User: Which surface of the target does this antibody Fv cover? The target is an Lrp/AsnC family transcriptional regulator from the Asgard group, possibly a single domain of it.

Target: MADKKYRAYILLRLSNVGKEWDVVDRIKELFERSLVSYGVPVYGAWDIMVEVSYTQLDQLDSIVTQIREDNILGDAIEETTTMVGARATFPWD

Starting design: VH: EVQLVESGGGLVQPGGSLRLSCATSGYLFNNIQMHWMRQAPGKGLEWVAGIYLGIDYISYADSVKGRFTISVDKSKNTLYLQMNSLRAEDTAVYYCARDNFGRGPGPLQLNVVWGQGTLVTVSS VL: DIQMTQSPSSLSASVGDRVTITCRASQDISKLLNWYQQKPGKAPKLLIYYASRLQSGVPSRFSGSGSGTDYTLTISSLQPEDFATYYCQQRDDTPRTFGAGTKVEIK

Computed backbone of the complex, before any changes:
């Protein structure tokens, strides 16, 4: 039986323009699809959005930390912010 | 280079239990994965269980779920597989493996390192 | 679960031959695919990761290619020490499924 799952969205701002897909590809390499289910470059104030599925907040914190501390990603990422889903899985999932 | 040594294999009756250990020579950083794989005699490779260190994320093959438990003792640099309710089809050489995602120190790091295996035989 | 279909199951070839082994995934695995070599009585050895990246210490006659669902391991000039069984494994998600293996026999 799986624990109740929650979602969060990590927004990333990159230090350099044009590296968005390289960052998305590295994040796919670091985490199983069950943990990080989606990543895409976006327009606007942020450059990348990543969707995370987690069961405990410590898990989410660890994922964010590992993205920021990765030896390949750390130099490319200027800033991150995390938006935590207010509730577990919504019906239109 | 990181070396992995499995132990704890042996002969056990159906329904019995064994605990496998995988001693590592490298630190168990919070950004690696450890896995158990197995290979029945004369057969192909099968993934059994995995743990992503630092995220508290553990997964099992359906064939072992509820019977096997993967765990890590970071202070001893050791991965474990507790195997309960063993069946004849669990007979295999069990390997541990470490997946670094290229995060190890130094330029000549292996991305995936396997141990040499320990034999588990489940028979009456 | 992501199924990996590996072919052929076995092949015989002569020293110097070009050998090609294929794996097909049941869904796009974004190049998250490893190739392993296993000799009798030994643990598997990583040859290729991320579909095409050669692991340090592996001879350059080994190469990998592919994307999406279709992946290939190539040995450009088969050597006597390449007599082994080869496996693909996807690492996109758990369970980290393997192909059934390809046994390479030297004529």
């Amino acid at each position: 039986m799986a624990d109740k799952k929650y979602r969060a969205y990590i927004l990333l701002r990159l230090s350099n323009v044009g590296k968005e897909w390289d960052v998305v590809d590295r994040i796919k390499e670091l985490f199983e699809r069950s943990l990080v289910s989606y990543g895409v470059p976006v327009y606007g104030a942020w450059d990348i959005m990543v969707e995370v599925s987690y069961t405990q907040l410590d898990q989410l914190d660890s994922i964010v930390t590992q993205i920021r501390e990765d030896n390949i990603l750390g130099d490319a990422i200027e800033e991150t912010t995390t938006m935590v889903g207010a509730r577990a899985t919504f019906p239109w999932d | 280079e990181v070396q992995l040594v499995e132990s704890g294999g042996g002969l056990v009756q159906p329904g019995g239990s064994l605990r496998l250990s995988c001693a590592t020579s490298g630190y168990l950083f919070n950004n690696i994965q450890m896995h158990w794989m197995r290979q029945a005699p004369g057969k192909g490779l099968e993934w059994v269980a995995g743990i992503y260190l630092g995220i508290d994320y553990i997964s099992y093959a359906d064939s072992v779920k509820g019977r096997f438990t993967i765990s890590v003792d970071k202070s001893k640099n050791t991965l474990y597989l507790q195997m309960n309710s063993l069946r004849a089809e669990d007979t295999a050489v069990y390997y541990c493996a470490r997946d670094n995602f290229g995060r190890g120190p130094g330029p000549l790091q292996l991305n995936v390192v396997w141990g040499q295996g320990t034999l588990v035989t489940v028979s009456s | 679960d992501i199924q990996m279909t590996q072919s052929p199951s076995s092949l015989s070839a002569s020293v110097g031959d070009r050998v090609t082994i294929t794996c097909r995934a049941s869904q796009d695995i974004s190049k998250l695919l490893n190739w392993y070599q296993q000799k009798p009585g030994k643990a598997p050895k990583l040859l290729i990761y991320y579909a095409s990246r050669l692991q340090s210490g592996v001879p350059s006659r080994f190469s990998g290619s592919g994307s999406g669902t279709d992946y290939t391991l190539t040995i450009s000039s088969l050597q006597p020490e390449d007599f082994a069984t080869y496996y693909c494994q996807q690492r996109d998600d758990t369970p980290r499924t393997f192909g059934a293996g390809t046994k390479v026999e030297i004529k």

Reply: It covers a helix bearing Arg26, Glu29 and Leu30, the following loop from Phe31 to Leu35, and a helical stretch from Gln59 to Gln66, with Asp70 nearby. Target residues have no prefix, while H: and L: mark the binder's heavy and light chains, each numbered sequentially. All structures and binding outcomes here are computed predictions, and none has been measured.

User: What does H:Y52W do in CDR-H2?

Reply: The modelled interface is about as good as the starting one, which remains the running best. H:Tyr52 touches Phe31 and hydrogen-bonds to Gln66 and the Leu30 backbone. Tryptophan rests against Glu32 instead, so those bonds appear dispensable with another aromatic ring in place.

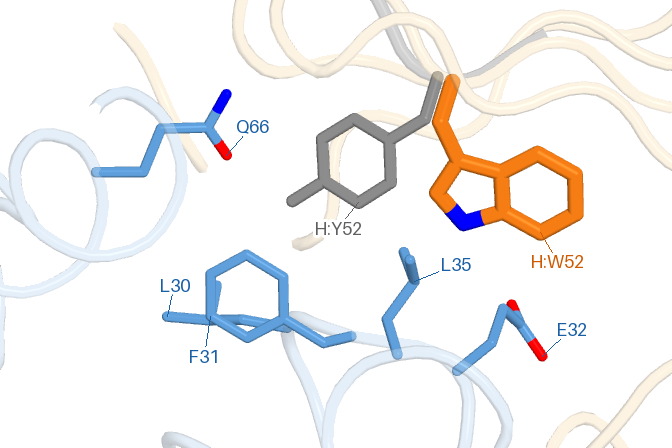
H:Y52W near Leu30, Phe31, Glu32, Leu35 and Gln66, with the old side chain gray, the new one orange and target residues blue. Dashes in these pictures mark polar contacts in a single prediction; the text counts only contacts that most of the models share.

User: And H:N30G together with L:D93N?

Reply: The modelled interface improves, and this mutant becomes the running best. In CDR-H1, glycine loses the backbone hydrogen bond to Gln66, but H:Asn31 gains a bond to that residue. H:Tyr52 shifts toward Glu32, which H:Gln33 releases. In CDR-L3, L:Asn93 keeps the aspartate's contacts with Arg33 and Ser34. Removing a negative charge near Glu32 may help, but neither mutation can be credited alone.

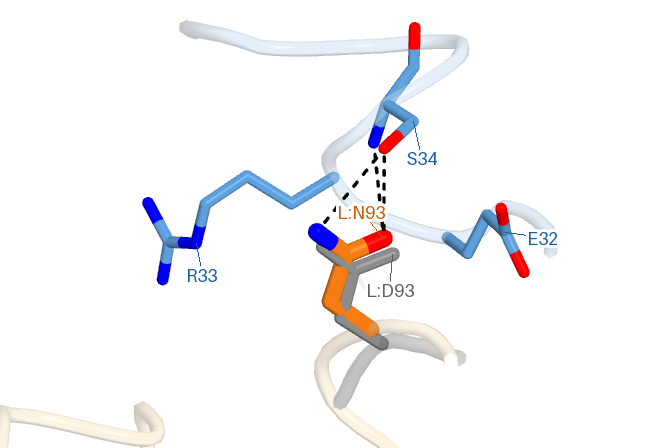
L:D93N beside Glu32, Arg33 and Ser34.

User: How does L:S30Y fare in CDR-L1?

Reply: It makes the modelled interface deteriorate and is dropped. Serine only grazes Lys28 and Arg33, whereas tyrosine lies against both and hydrogen-bonds to Arg33. The added contacts do not explain the decline.

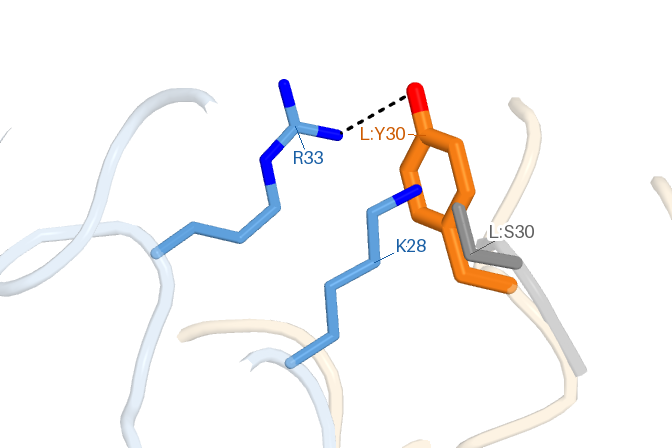
L:S30Y with Lys28 and Arg33.

User: What about H:Y57R in CDR-H2?

Reply: The modelled interface deteriorates sharply, so tyrosine stays. H:Tyr57 lies against Glu32 and Leu35 and hydrogen-bonds to Glu32. Arginine still touches Leu35, forms a salt bridge with Glu32 and bonds to Ser34, but L:Asn93 loses a bond to Ser34 and L:Thr94 no longer rests on Glu32. A flat ring may fit this loop better than a flexible, charged chain.

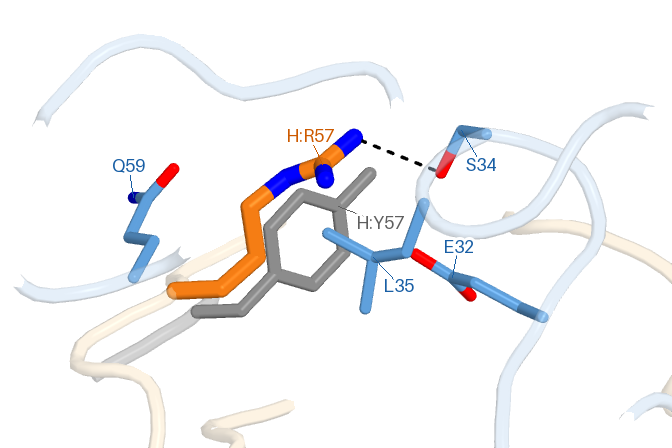
H:Y57R among Glu32, Ser34, Leu35 and Gln59.

User: Does H:L108G in CDR-H3 change anything?

Reply: The modelled interface holds level, and the running best stands. Neither leucine nor glycine contacts the target consistently here, and the loss of H:Tyr52's bond to the Glu32 backbone has no evident cost.

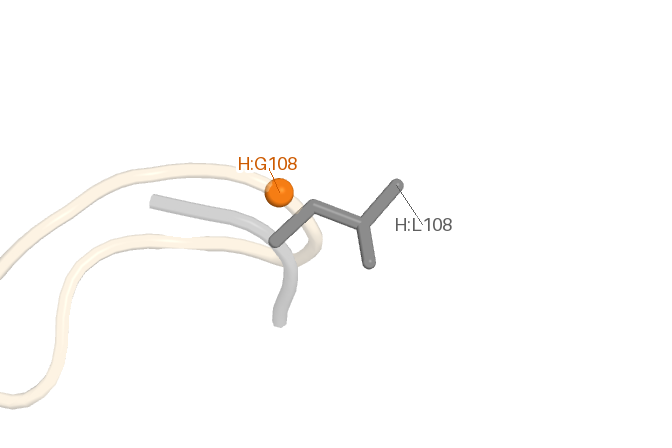
H:L108G, with no target residue close enough to be drawn.

User: What happens with L:D92Q in CDR-L3?

Reply: A large deterioration of the modelled interface rules it out. L:Asp92 holds Arg33 through a salt bridge and a hydrogen bond between their backbones. Neutral glutamine cannot form that bridge, a plausible cause, though the mutant's placement is too uncertain to read new contacts.

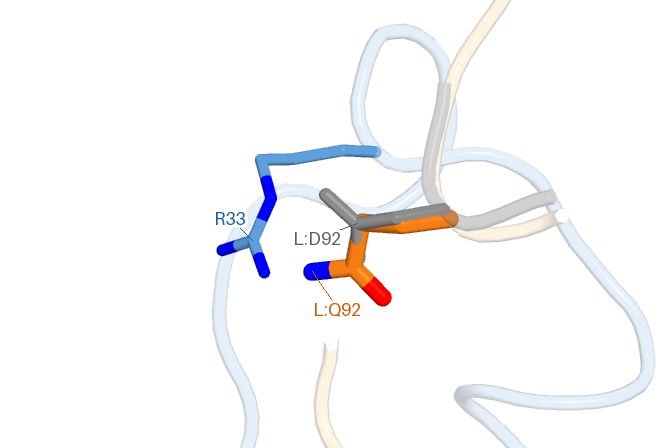
L:D92Q near Arg33, with the mutant laid onto the earlier design's pose.

User: And L:L32D in CDR-L1?

Reply: Here the modelled interface deteriorates, so leucine is retained. L:Leu32 nestles against Lys28 and Glu29, while aspartate merely brushes Lys28, and L:Arg91 loses its bond to the Glu29 backbone. The mutation probably suffers from trading nonpolar contact for a negative charge near Glu29.

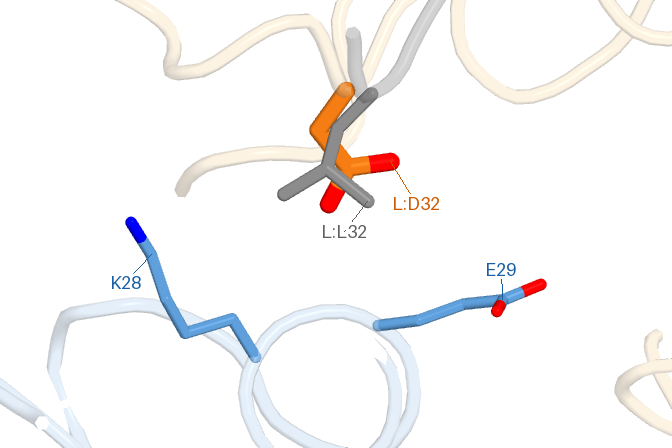
L:L32D beside Lys28 and Glu29.

User: What comes of L:T94A in CDR-L3?

Reply: It improves the modelled interface and joins the running best. Threonine touches Glu32 and hydrogen-bonds to it, whereas alanine bonds to it through the binder's backbone. A smaller side chain may leave the glutamate more room, and the hydroxyl appears unnecessary.

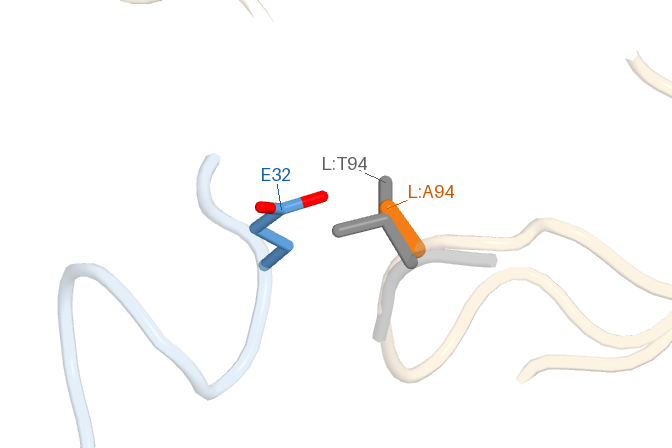
L:T94A next to Glu32.

User: How about H:I55N in CDR-H2?

Reply: The modelled interface deteriorates severely, and the mutation is discarded. H:Ile55 sits against Phe31, Gln59, Ile63 and Gln66. The mutant cannot be placed reliably, but a polar amide would be expected to suit the greasy Phe31 and Ile63 poorly.

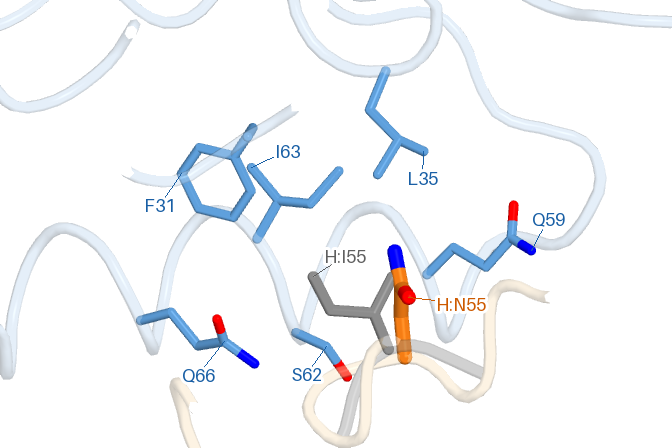
H:I55N near Phe31, Leu35, Gln59, Ser62, Ile63 and Gln66, overlaid on the earlier design's pose.

User: What if H:Y52S and H:G54E are combined in that loop?

Reply: Together they make the modelled interface deteriorate, and neither is kept. In the running best, H:Tyr52 touches Glu32 and Leu35 and bonds to the Glu32 backbone, but serine hardly reaches Glu32. H:Glu54 preserves glycine's backbone bond to Ser62. Elsewhere, L:Arg96 gains a salt bridge to Glu32, while L:Asn93 loses its bonds to Ser34. The missing ring is a plausible cause, though the glutamate may contribute.

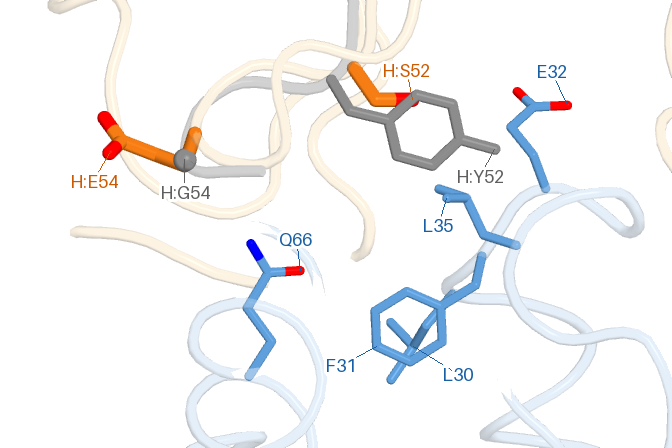
H:Y52S and H:G54E, with Leu30, Phe31, Glu32, Leu35 and Gln66.

User: What does L:S30Y do now that L:Ala94 is present?

Reply: Again the modelled interface deteriorates, so serine stays. Tyrosine turns glancing contact with Lys28 and Arg33 into fuller contact, this time without a hydrogen bond, and H:Tyr57 loses hold of Glu32. Both results suggest that this bulky ring is unwelcome, though the contacts offer no shared reason.

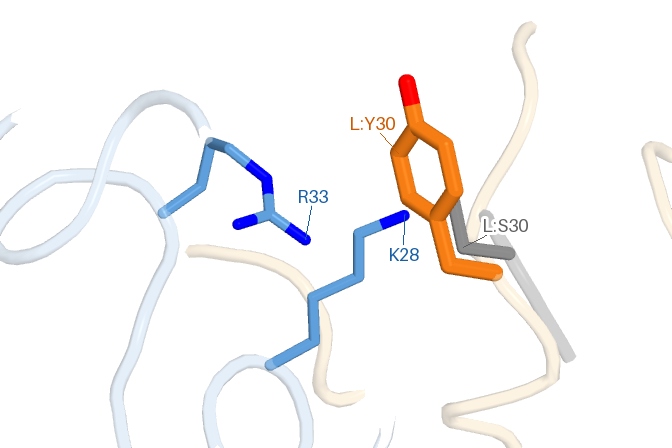
L:S30Y alongside Lys28 and Arg33.

User: And H:Y57R paired with L:L32H?

Reply: The modelled interface deteriorates greatly, leaving the running best as it is. The pair removes the tyrosine on Glu32 and Leu35 and the leucine on Lys28 and Glu29, and no dependable binding arrangement emerges. H:Y57R is costly alone in the earlier mutant, so histidine's share is unknown.

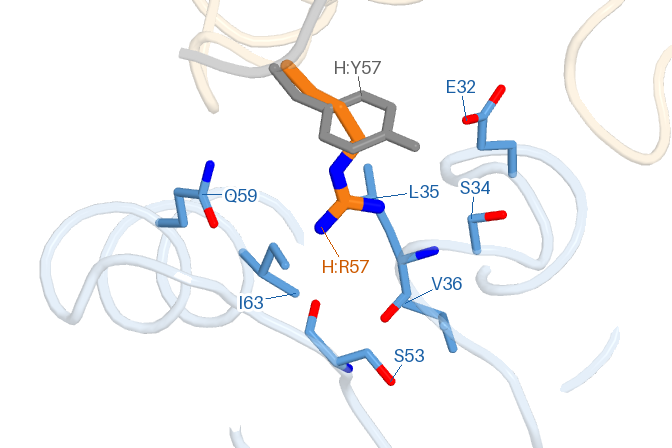
H:Y57R laid onto the earlier design's pose, with Glu32, Ser34, Leu35, Val36, Ser53, Gln59 and Ile63.

User: How does H:I55L compare?

Reply: It leaves the modelled interface essentially unchanged, and isoleucine is retained. Leucine keeps the contacts with Phe31, Ile63 and Gln66, exchanging Gln59 for Ser62. Similar size and hydrophobicity probably explain the tolerance.

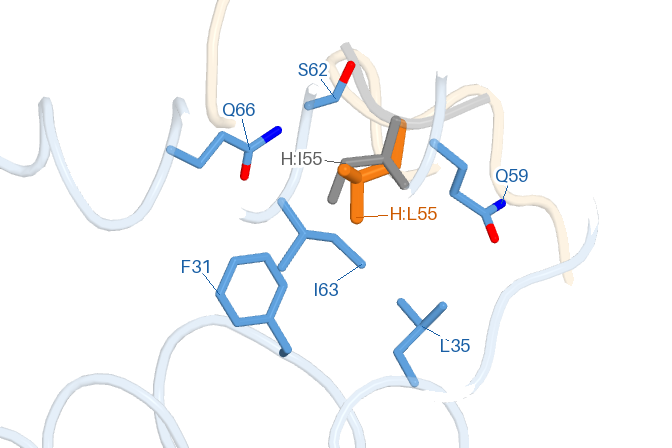
H:I55L among Phe31, Leu35, Gln59, Ser62, Ile63 and Gln66.

User: What is the effect of L:R91Y in CDR-L3?

Reply: The modelled interface deteriorates steeply, so arginine stays. L:Arg91 hydrogen-bonds to the Glu29 backbone, whereas tyrosine scarcely meets that residue, and H:Tyr52 loses contact with Leu35. Arginine's reach and positive charge seem well suited to this acidic spot.

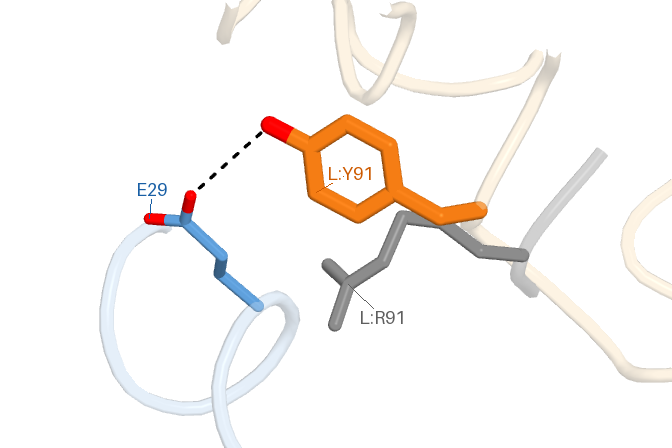
L:R91Y near Glu29.

User: And H:I55F?

Reply: With phenylalanine the modelled interface deteriorates drastically, and it is rejected. The mutant has no trustworthy position on the target, so it is unclear what replaces isoleucine's contacts with Phe31, Gln59, Ile63 and Gln66. Since leucine is tolerated and asparagine is not, the site seems to need hydrophobicity, but without the bulk of a rigid ring.

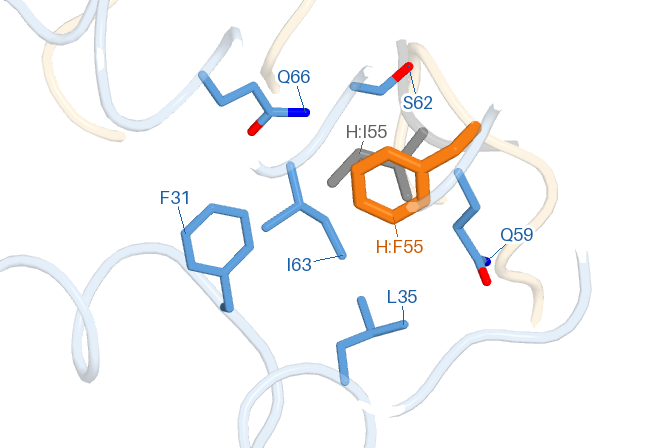
H:I55F superimposed on the earlier design's pose, near Phe31, Leu35, Gln59, Ser62, Ile63 and Gln66.

User: What about H:Q33H in CDR-H1 with L:D92Q?

Reply: The result is a major deterioration of the modelled interface, and both are set aside. H:Gln33 only skims Leu30, while L:Asp92 supplies the salt bridge and backbone bond to Arg33. The new arrangement is too doubtful to interpret. L:D92Q could account for the result, given its effect alone, so little can be said about histidine.

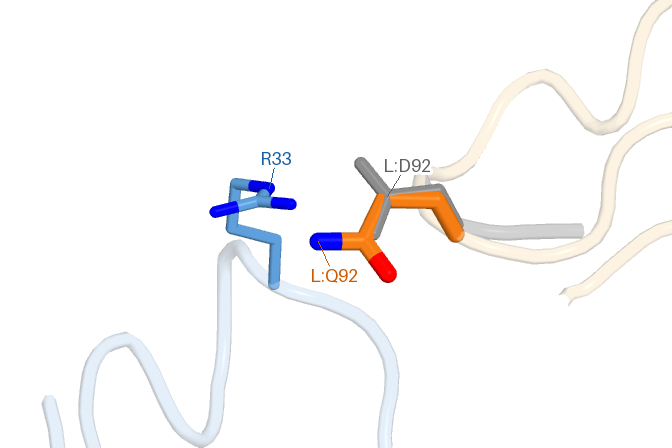
L:D92Q beside Arg33, shown on the earlier design's pose.

User: How do H:S59G in CDR-H2 and L:Y50S in CDR-L2 fare together?

Reply: The modelled interface deteriorates, and the running best is unchanged. Neither H:Ser59 nor its replacement has a lasting target contact. L:Tyr50 lightly touches Asp25, while the new serine hydrogen-bonds to Glu29. Other polar contacts appear too, but H:Tyr52 leaves Leu35 and H:Tyr57 loses its bond to Glu32. Those losses may outweigh the gains, and the two mutations cannot be separated.

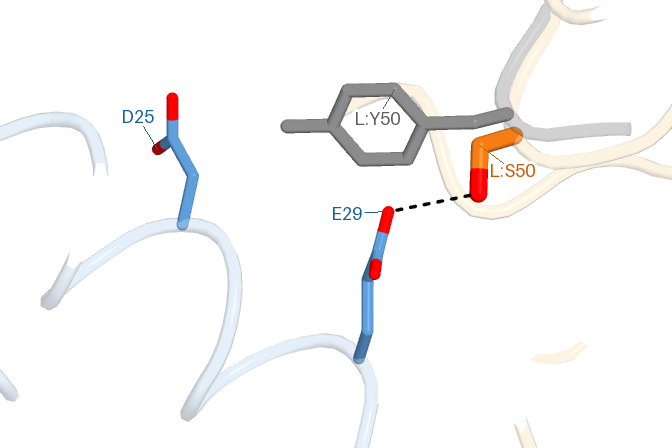
L:Y50S with Asp25 and Glu29.

User: What does H:D99L do in CDR-H3?

Reply: The modelled interface improves, making this mutant the running best. Neither aspartate nor leucine consistently touches the target, so the effect is presumably indirect, perhaps a reshaping of the loop. H:Gly106 takes over from H:Phe101 in making a backbone bond to Arg26, the H:Arg103 backbone bonds to Asn71, and H:Ile55 reaches Leu35. L:Ala94 loses its bond to Glu32.

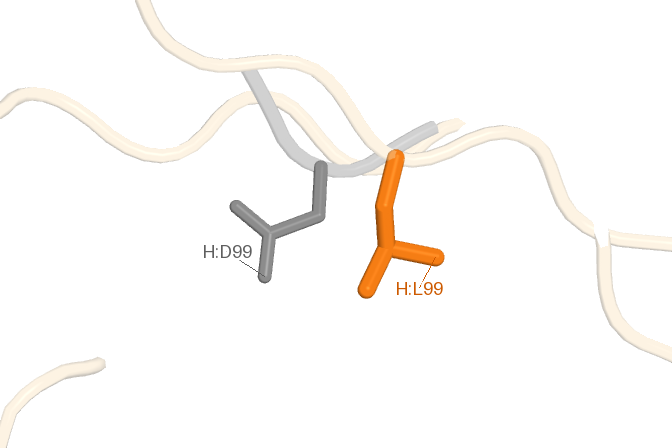
H:D99L, with no target residue near enough to show.

User: Which design is best overall?

Reply: The one carrying H:N30G, H:D99L, L:D93N and L:T94A. Its modelled interface improves greatly over the start and is predicted with confidence.

Final design: VH: EVQLVESGGGLVQPGGSLRLSCATSGYLFGNIQMHWMRQAPGKGLEWVAGIYLGIDYISYADSVKGRFTISVDKSKNTLYLQMNSLRAEDTAVYYCARLNFGRGPGPLQLNVVWGQGTLVTVSS VL: DIQMTQSPSSLSASVGDRVTITCRASQDISKLLNWYQQKPGKAPKLLIYYASRLQSGVPSRFSGSGSGTDYTLTISSLQPEDFATYYCQQRDNAPRTFGAGTKVEIK

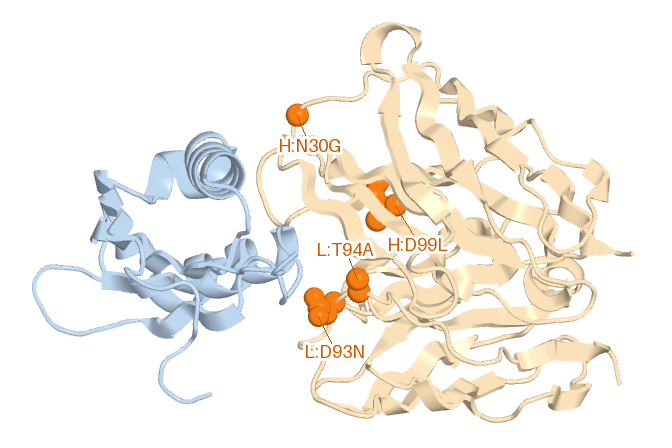
The whole final complex, with the target pale blue, the binder pale orange and side chains that differ from the start as orange spheres.

User: So what does this target want from a binder?

Reply: The predictions favor a medium-sized aliphatic side chain at H:55, isoleucine or leucine, against Phe31 and Ile63. They favor aromatic rings at H:52 and H:57 over Glu32 and Leu35, and nonpolar leucine at L:32 beside Glu29.

Around these, they favor L:Asp92 paired with Arg33 and L:Arg91 reaching Glu29. In the final model, L:Arg53 also forms a salt bridge with Glu29 and L:Arg96 with Glu32, while L:Asn93 bonds to Ser34 and H:Phe101 and H:Leu108 cover Leu30. Small alanine is preferred to threonine at L:94, and leucine to aspartate at H:99, away from direct contact.

They argue against asparagine or phenylalanine at H:55, arginine at H:57, aspartate at L:32, tyrosine at L:30 or L:91, and neutral glutamine at L:92. An extra hydrogen bond or salt bridge does not by itself raise predicted affinity, so the favored approach is to preserve the existing fit and charge pairs while adjusting the residues around them.